The target is austinoid biosynthesis cluster protein S from Aspergillus, or possibly one domain of it. Its site is a mostly helical surface on which nonpolar side chains lie among polar and charged ones.

The target sequence is: MSIRERLLATVSRYIAAYNEFDPSAMKTVRTVSCLTHGIAPTCKFTQSVEEHTKHMMLSRGVFRSVNASIVDDGTTVVDEGSRKVVVKVKLRCETIVGPYENEAMFIMAMDEEGTLVDGIFQFLDTACFRQFQGRLEEAHVSRD

The starting design, an 80-residue minibinder, is: GEKLDFETKLLYLDKDGEAVLGKVNLVIDGNKVKATIISTKEESEYTIEEFEKEFAVKLNLEKLKIYNEAFGFEIKLVKR

This is the structural model for those sequences.
Amino acid sequence: MSIRERLLATVSRYIAAYNEFDPSAMKTVRTVSCLTHGIAPTCKFTQSVEEHTKHMMLSRGVFRSVNASIVDDGTTVVDEGSRKVVVKVKLRCETIVGPYENEAMFIMAMDEEGTLVDGIFQFLDTACFRQFQGRLEEAHVSRD
Amino acid sequence: GEKLDFETKLLYLDKDGEAVLGKVNLVIDGNKVKATIISTKEESEYTIEEFEKEFAVKLNLEKLKIYNEAFGFEIKLVKR
Repeated sequence: MSIRERLLATVSRYIAAYNEFDPSAMKTVRTVSCLTHGIAPTCKFTQSVEEHTKHMMLSRGVFRSVNASIVDDGTTVVDEGSRKVVVKVKLRCETIVGPYENEAMFIMAMDEEGTLVDGIFQFLDTACFRQFQGRLEEAHVSRD
Repeated sequence: GEKLDFETKLLYLDKDGEAVLGKVNLVIDGNKVKATIISTKEESEYTIEEFEKEFAVKLNLEKLKIYNEAFGFEIKLVKR
């Protein structure tokens, strides 16, 4: 298996784990030191594996279903030298506040073997995300 | 500090590890937070720091707000 094929297989396993929407599955595709970054200027964050796990566990109270898919529009980049893959991901979710869709560019850095994700940088549509945040805020109002 | 008593909706993990958006009563006295799950009457006590970590939030008691760190929005607290 070529390095390129290995890197793309790791991306595929990561997306499959993402779609299982299960912290245990997600841990099997990342190194223990993996950091997940939001890099959109108005929505920056950094999460350890433990922090991402907590976020995913809590988000199961919001997301009823999650469907992530790689967008095949010519924007995929594989850099074998740095073991990085860039993919565009379409996200389609059913949530407690109705449908949520977004699109993001994922930059994924792999470990030395190219078999585990060691770093993820995400740039999503922040206007879409801000709208969704507003709907969640309303759902947290304590009155019926 | 003042003893504060609120009811709000929070995302939390139940005893089975399942996430729930449900009503929680919070009694905050100094550095202590007593959280009561309204539906089950289950109580837990935390320091403020423990509470913030457990619920993935930041408390702003001066402005009577909770910031949800999981999804990045504010929740207004209404005194009881």

All structures and binding outcomes described here are predicted by computation, and none has been measured.

In the starting model, the binder's first two strands lay Leu11, Leu13 and Ala19 against the target segment from Lys54 to Val62, while its Lys9 and Leu21 meet the region around target His140. Binder Phe71 reaches from a loop to target Val62 and Leu136, and binder Phe73 and Ile75 follow the helix bearing Leu136 and His140. Each mutant is built from and compared with the reference, the best design so far, which is initially the starting design.

The mutant combining L21I, F71Q and E74D is predicted to impair binding. In the binder's loop, Phe71 lies against target Ser59, Val62, Phe63 and Leu136; glutamine hydrogen-bonds to Ser59 but gives up Phe63. Binder Ile21 loses target Ala139, while position 74 only grazes target Glu137 with either side chain. Reduced nonpolar contact is a plausible cause, though no single mutation can be blamed.

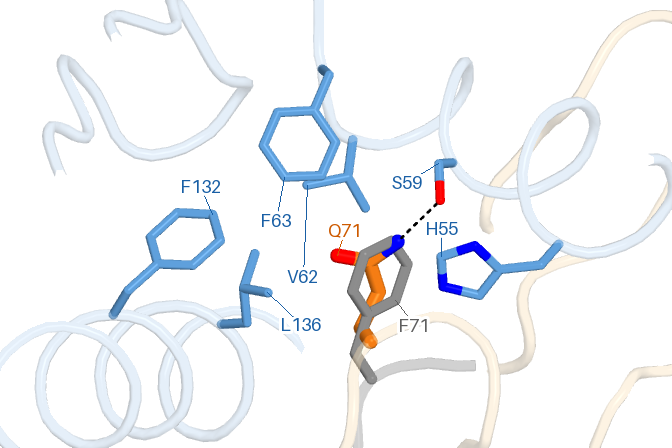
F71Q is shown with the old side chain in gray, the new one in orange, and target residues, including Ser59, Val62, Phe63 and Leu136, in blue. Dashes in these pictures mark polar contacts in a single prediction; the discussion ignores those that don't recur across predictions.

L21Y, in the binder's second strand, is strongly disfavored by the calculation. Leucine touches target Ala139 and His140, whereas tyrosine exchanges Ala139 for Ile96 and adds a hydrogen bond to His140. These contacts do not explain so large a penalty, and they show that an added hydrogen bond need not improve a design.

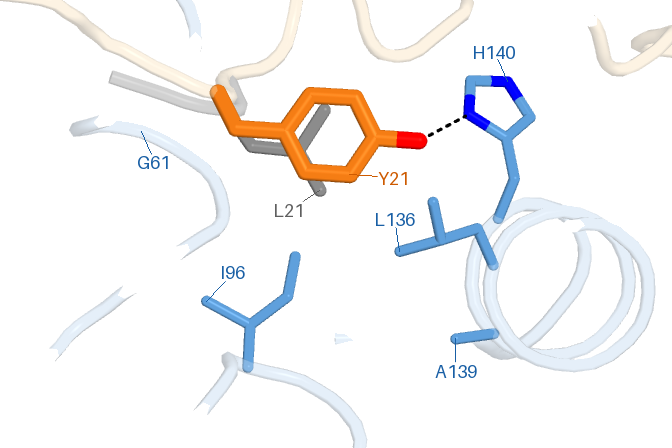
L21Y is seen beside target Ile96, Ala139 and His140.

With E18Q, E54K and E74N, the design is expected to be a much weaker binder. It can no longer be placed reliably on the target. In the reference, Glu54 of the binder's helix forms a salt bridge with target Lys54, while binder Glu18 and Glu74 contribute little or no contact. Reversing the charge at 54 could turn attraction into repulsion, although that effect is not isolated here.

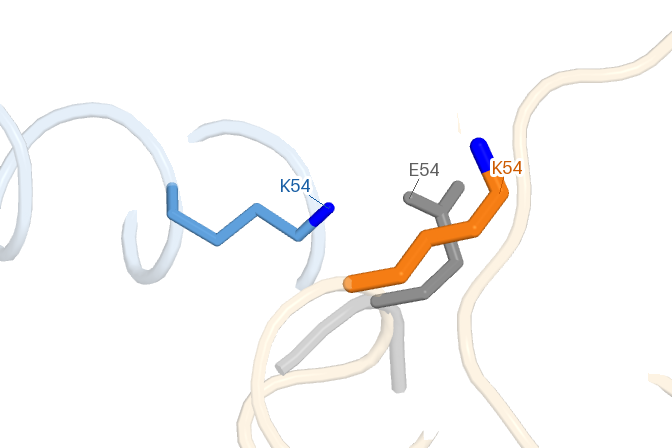
E54K is laid onto the reference pose next to target Lys54.

A19I is predicted to impair binding severely. Ala19, in the binder's second strand, sits against target Leu58 and Arg60. Isoleucine touches Leu58 and Gly61, but the neighboring binder residue Leu13 loses its hold on target Lys54, Met57 and Leu58. The larger, branched side chain appears to prop the surfaces apart.

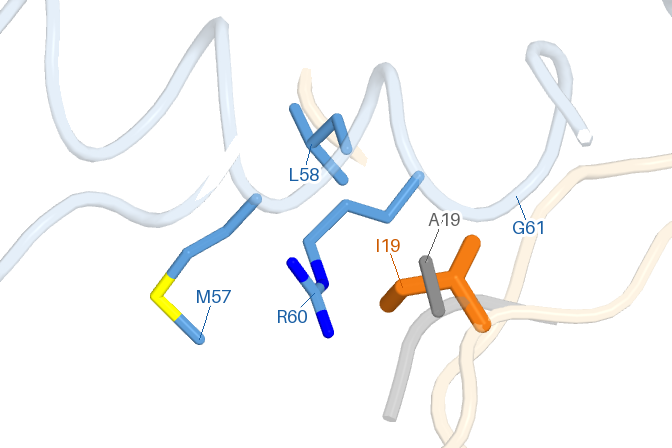
A19I appears with target Met57, Leu58, Arg60 and Gly61.

The calculation heavily disfavors the combination of L10A, L21S and F73H. No dependable complex emerges. Binder Leu10 only brushes the target in the reference, but Leu21 and Phe73 together cover target Leu136, Glu137, Ala139 and His140. Serine and histidine are smaller and more polar than the residues they replace, so they probably cover this helix less well.

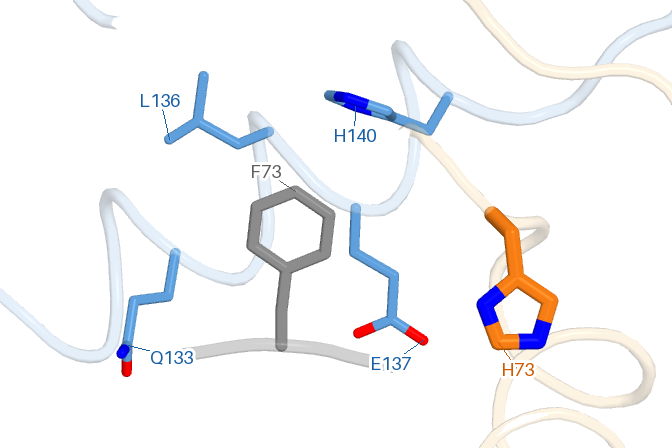
F73H is superimposed on the reference pose with target Gln133, Leu136, Glu137 and His140.

F71Y is expected to give a weaker binder. The tyrosine hydrogen-bonds to target Ser59 and reaches His55 and Phe129, but it leaves Val62. Like the earlier glutamine, it brings a polar group into a largely nonpolar patch, and the bond to Ser59 may not repay the cost of removing that group from water.

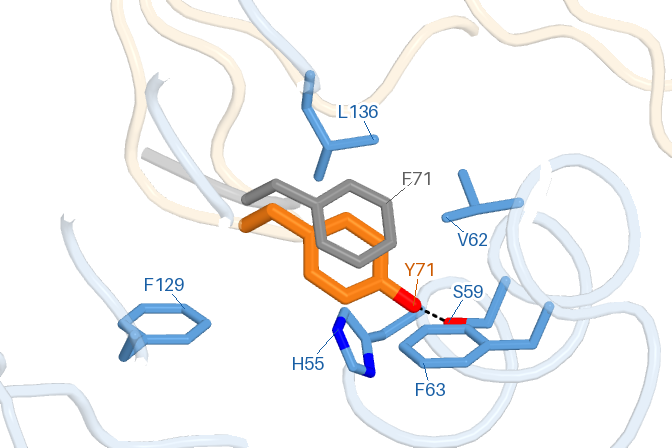
F71Y is drawn among target His55, Ser59, Val62, Phe63, Phe129 and Leu136.

Together, K9R, L13K and F73Y are predicted to impair binding greatly. In the binder's first strand, Arg9 comes near the like charge of target Arg143, and Lys13 abandons the contacts that leucine makes with target Lys54, Met57 and Leu58. Binder Tyr73 retains the phenylalanine's partners and hydrogen-bonds to target His140. Repulsion and lost packing may outweigh any gain there.

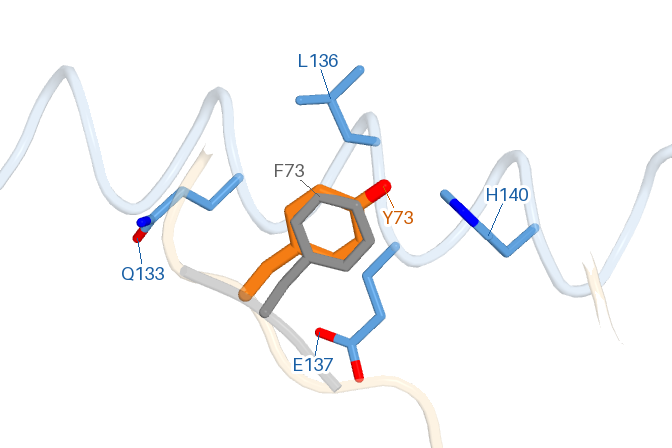
F73Y is shown against target Gln133, Leu136, Glu137 and His140.

The single mutation E54Y is disfavored by the calculation. The backbone hydrogen bond to target Lys54 survives, but neutral tyrosine cannot form the salt bridge, and binder Leu13 also loses touch with that lysine. This suggests that the charge pair is useful.

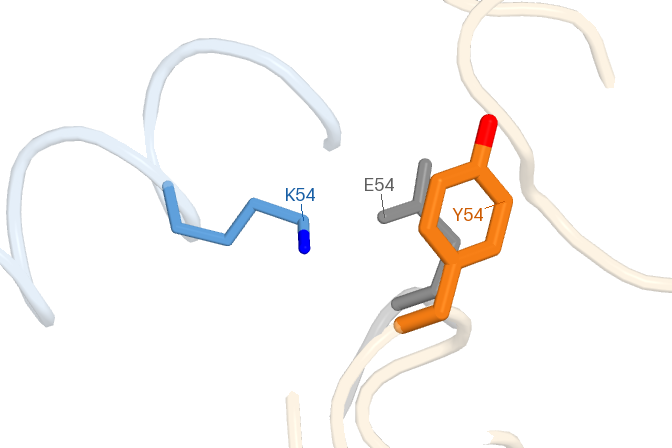
E54Y is pictured beside target Lys54.

A mutant carrying E7D, L11R and E54D is expected to bind far more weakly. Its position on the target is uncertain. Binder Leu11 normally rests on target Gly61 and Val62, which offer no countercharge for arginine. The aspartates preserve charge but shorten the side chains, which could matter for the salt bridge at binder position 54. These effects cannot be separated.

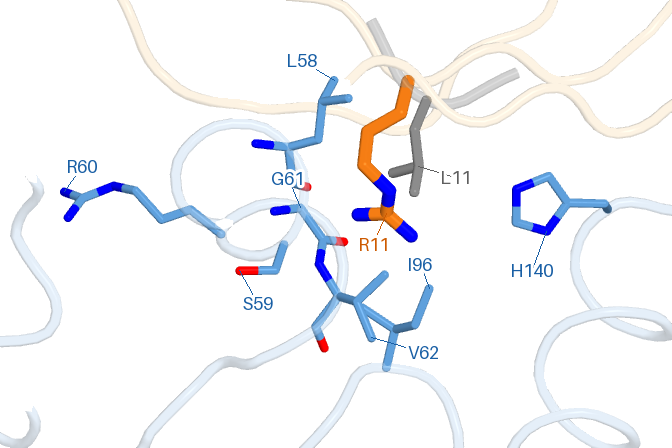
L11R is placed on the reference pose near target Leu58, Arg60, Gly61 and Val62.

For A19K, the prediction is sharply impaired binding. The model finds no convincing arrangement of the two proteins. Lysine would put a long, positive side chain where alanine fits against target Leu58 and Arg60. Since uncharged isoleucine also fares badly, limited room is the simplest shared explanation, perhaps compounded here by repulsion from Arg60.

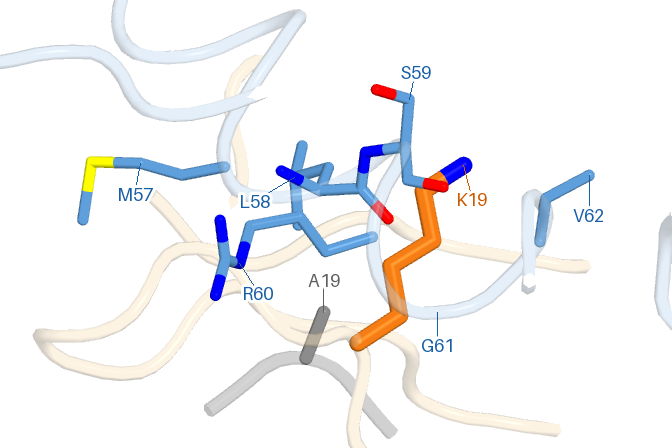
A19K is overlaid on the reference pose along target residues Met57 through Val62.

E7K is strongly disfavored by the calculation. The mutant has no well-defined binding mode, even though Glu7, in the binder's first strand, merely skims target Ser142. That slight contact does not account for the result, although an added positive charge near target Arg143 might contribute.

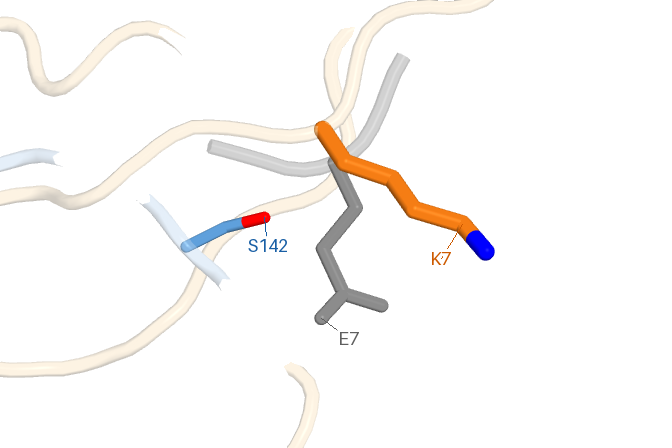
E7K is set onto the reference pose by target Ser142.

Combining E18D, L21R and F73L is predicted to weaken binding substantially. No trustworthy placement results. Binder position 18 has no stable partner in the reference, so the likelier causes are the charge introduced at 21 and the ring removed at 73, both beside target His140.

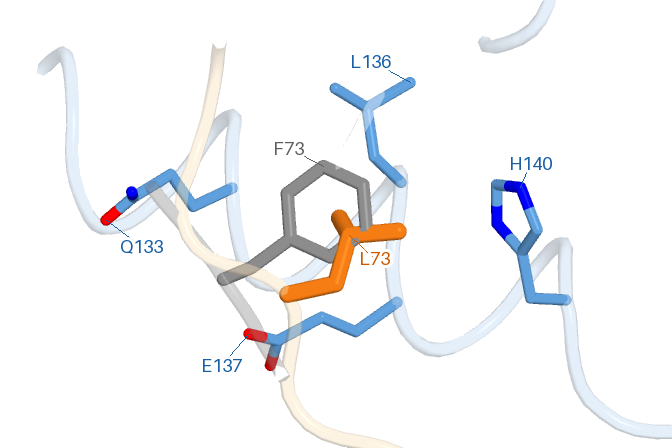
F73L is displayed with target Gln133, Leu136, Glu137 and His140.

The mutant with K9P, F71L and G72M is predicted to improve binding. Gly72, in the binder's seventh strand, offers only a backbone hydrogen bond to target Gln133. Methionine keeps that bond and extends a flexible, nonpolar side chain to target Cys43, Phe45 and Phe129. Meanwhile, binder Leu71 retains only target Val62, and binder Pro9 gives up the lysine's hydrogen bond to target Val141. Nearby, binder Glu69 and Ala70 settle against target His55, though Ala70 loses its hydrogen bond there. The newly covered hydrophobic patch plausibly outweighs the losses, but the credit belongs to the set. All three mutations are carried into the new reference.

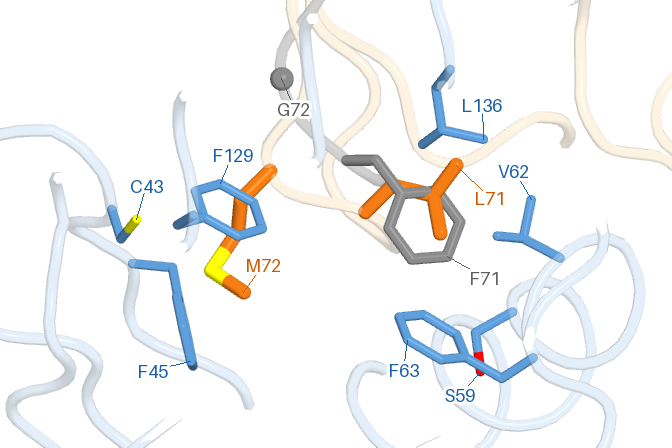
F71L and G72M are shown with target residues including Cys43, Phe45, Val62, Phe129 and Leu136.

On this background, F73M is favored by the calculation. Methionine meets the same target residues as phenylalanine, namely Gln133, Leu136 and Glu137, and binder Leu71 now reaches Leu136 as well. A flexible chain may let the adjacent loop seat better than a rigid ring does. F73M joins the reference.

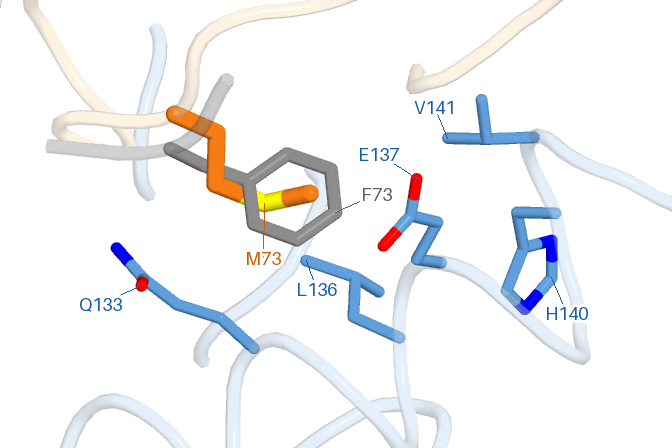
F73M is viewed alongside target Gln133, Leu136, Glu137, His140 and Val141.

L13E is expected to make a far weaker binder. The complex is no longer predicted with confidence. Binder Leu13 lies on target Leu58 in the reference, and a carboxylate is presumably a poor partner for that hydrocarbon, consistent with the contact lost earlier with lysine at this position.

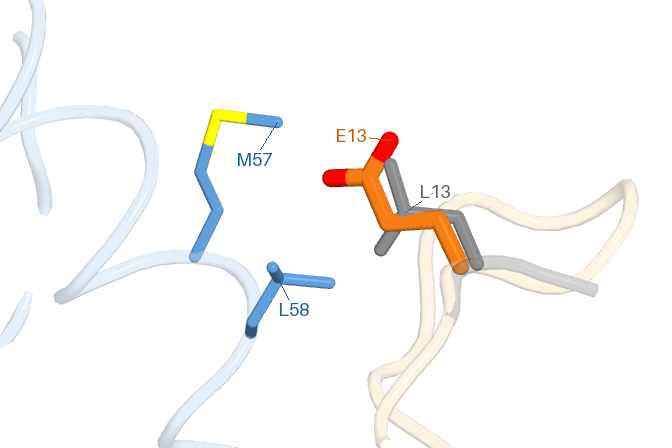
L13E is mapped onto the reference pose beside target Met57 and Leu58.

The calculation strongly disfavors K23R, E54L and M73L together. The binder's orientation becomes unreliable. Its Leu54 cannot form the salt bridge to target Lys54, its branched Leu73 may fit the target helix less well than methionine, and its Arg23 would keep a positive charge near target Arg143. Their individual shares are unknown, and the reference is retained.

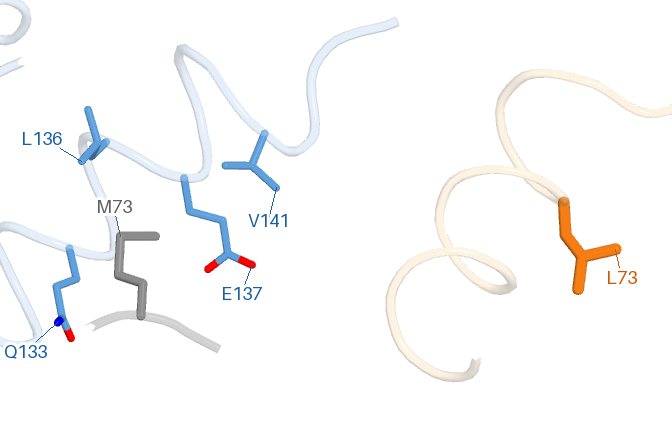
M73L is laid over the reference pose with target Gln133, Leu136, Glu137 and Val141.

The best design therefore carries K9P, F71L, G72M and F73M. Its interface is modelled with confidence, and it is expected to be a much stronger binder than the starting design.

Its sequence is: GEKLDFETPLLYLDKDGEAVLGKVNLVIDGNKVKATIISTKEESEYTIEEFEKEFAVKLNLEKLKIYNEALMMEIKLVKR

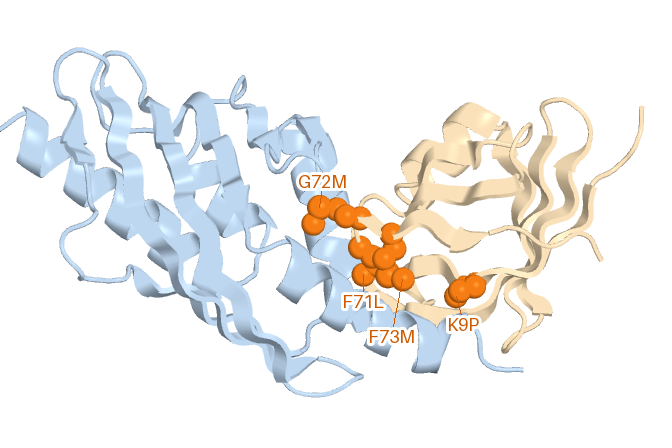
The whole final complex is shown with the target in pale blue, the binder in pale orange, and side chains that differ from the start as orange spheres.

For this target, the predictions favor a run of nonpolar side chains at binder positions 71 to 73: leucine against target Val62 and Leu136, methionine reaching Cys43, Phe45 and Phe129, and another methionine along Gln133, Leu136 and Glu137. The backbone of this run hydrogen-bonds to target Gln133. The predictions also favor keeping leucines at binder positions 11, 13 and 21 to cover target Leu58, Gly61, Val62 and His140, a small alanine at 19, and a glutamate at 54 to pair with target Lys54.

They argue against bulk at binder position 19, tyrosine at 21, polar groups at 71, charges on the leucine face, and lysine at 7. New side-chain hydrogen bonds to target Ser59 or His140 appear only in disfavored mutants, so well-fitted nonpolar contact, supported by the existing salt bridge, is the better guide to predicted binding.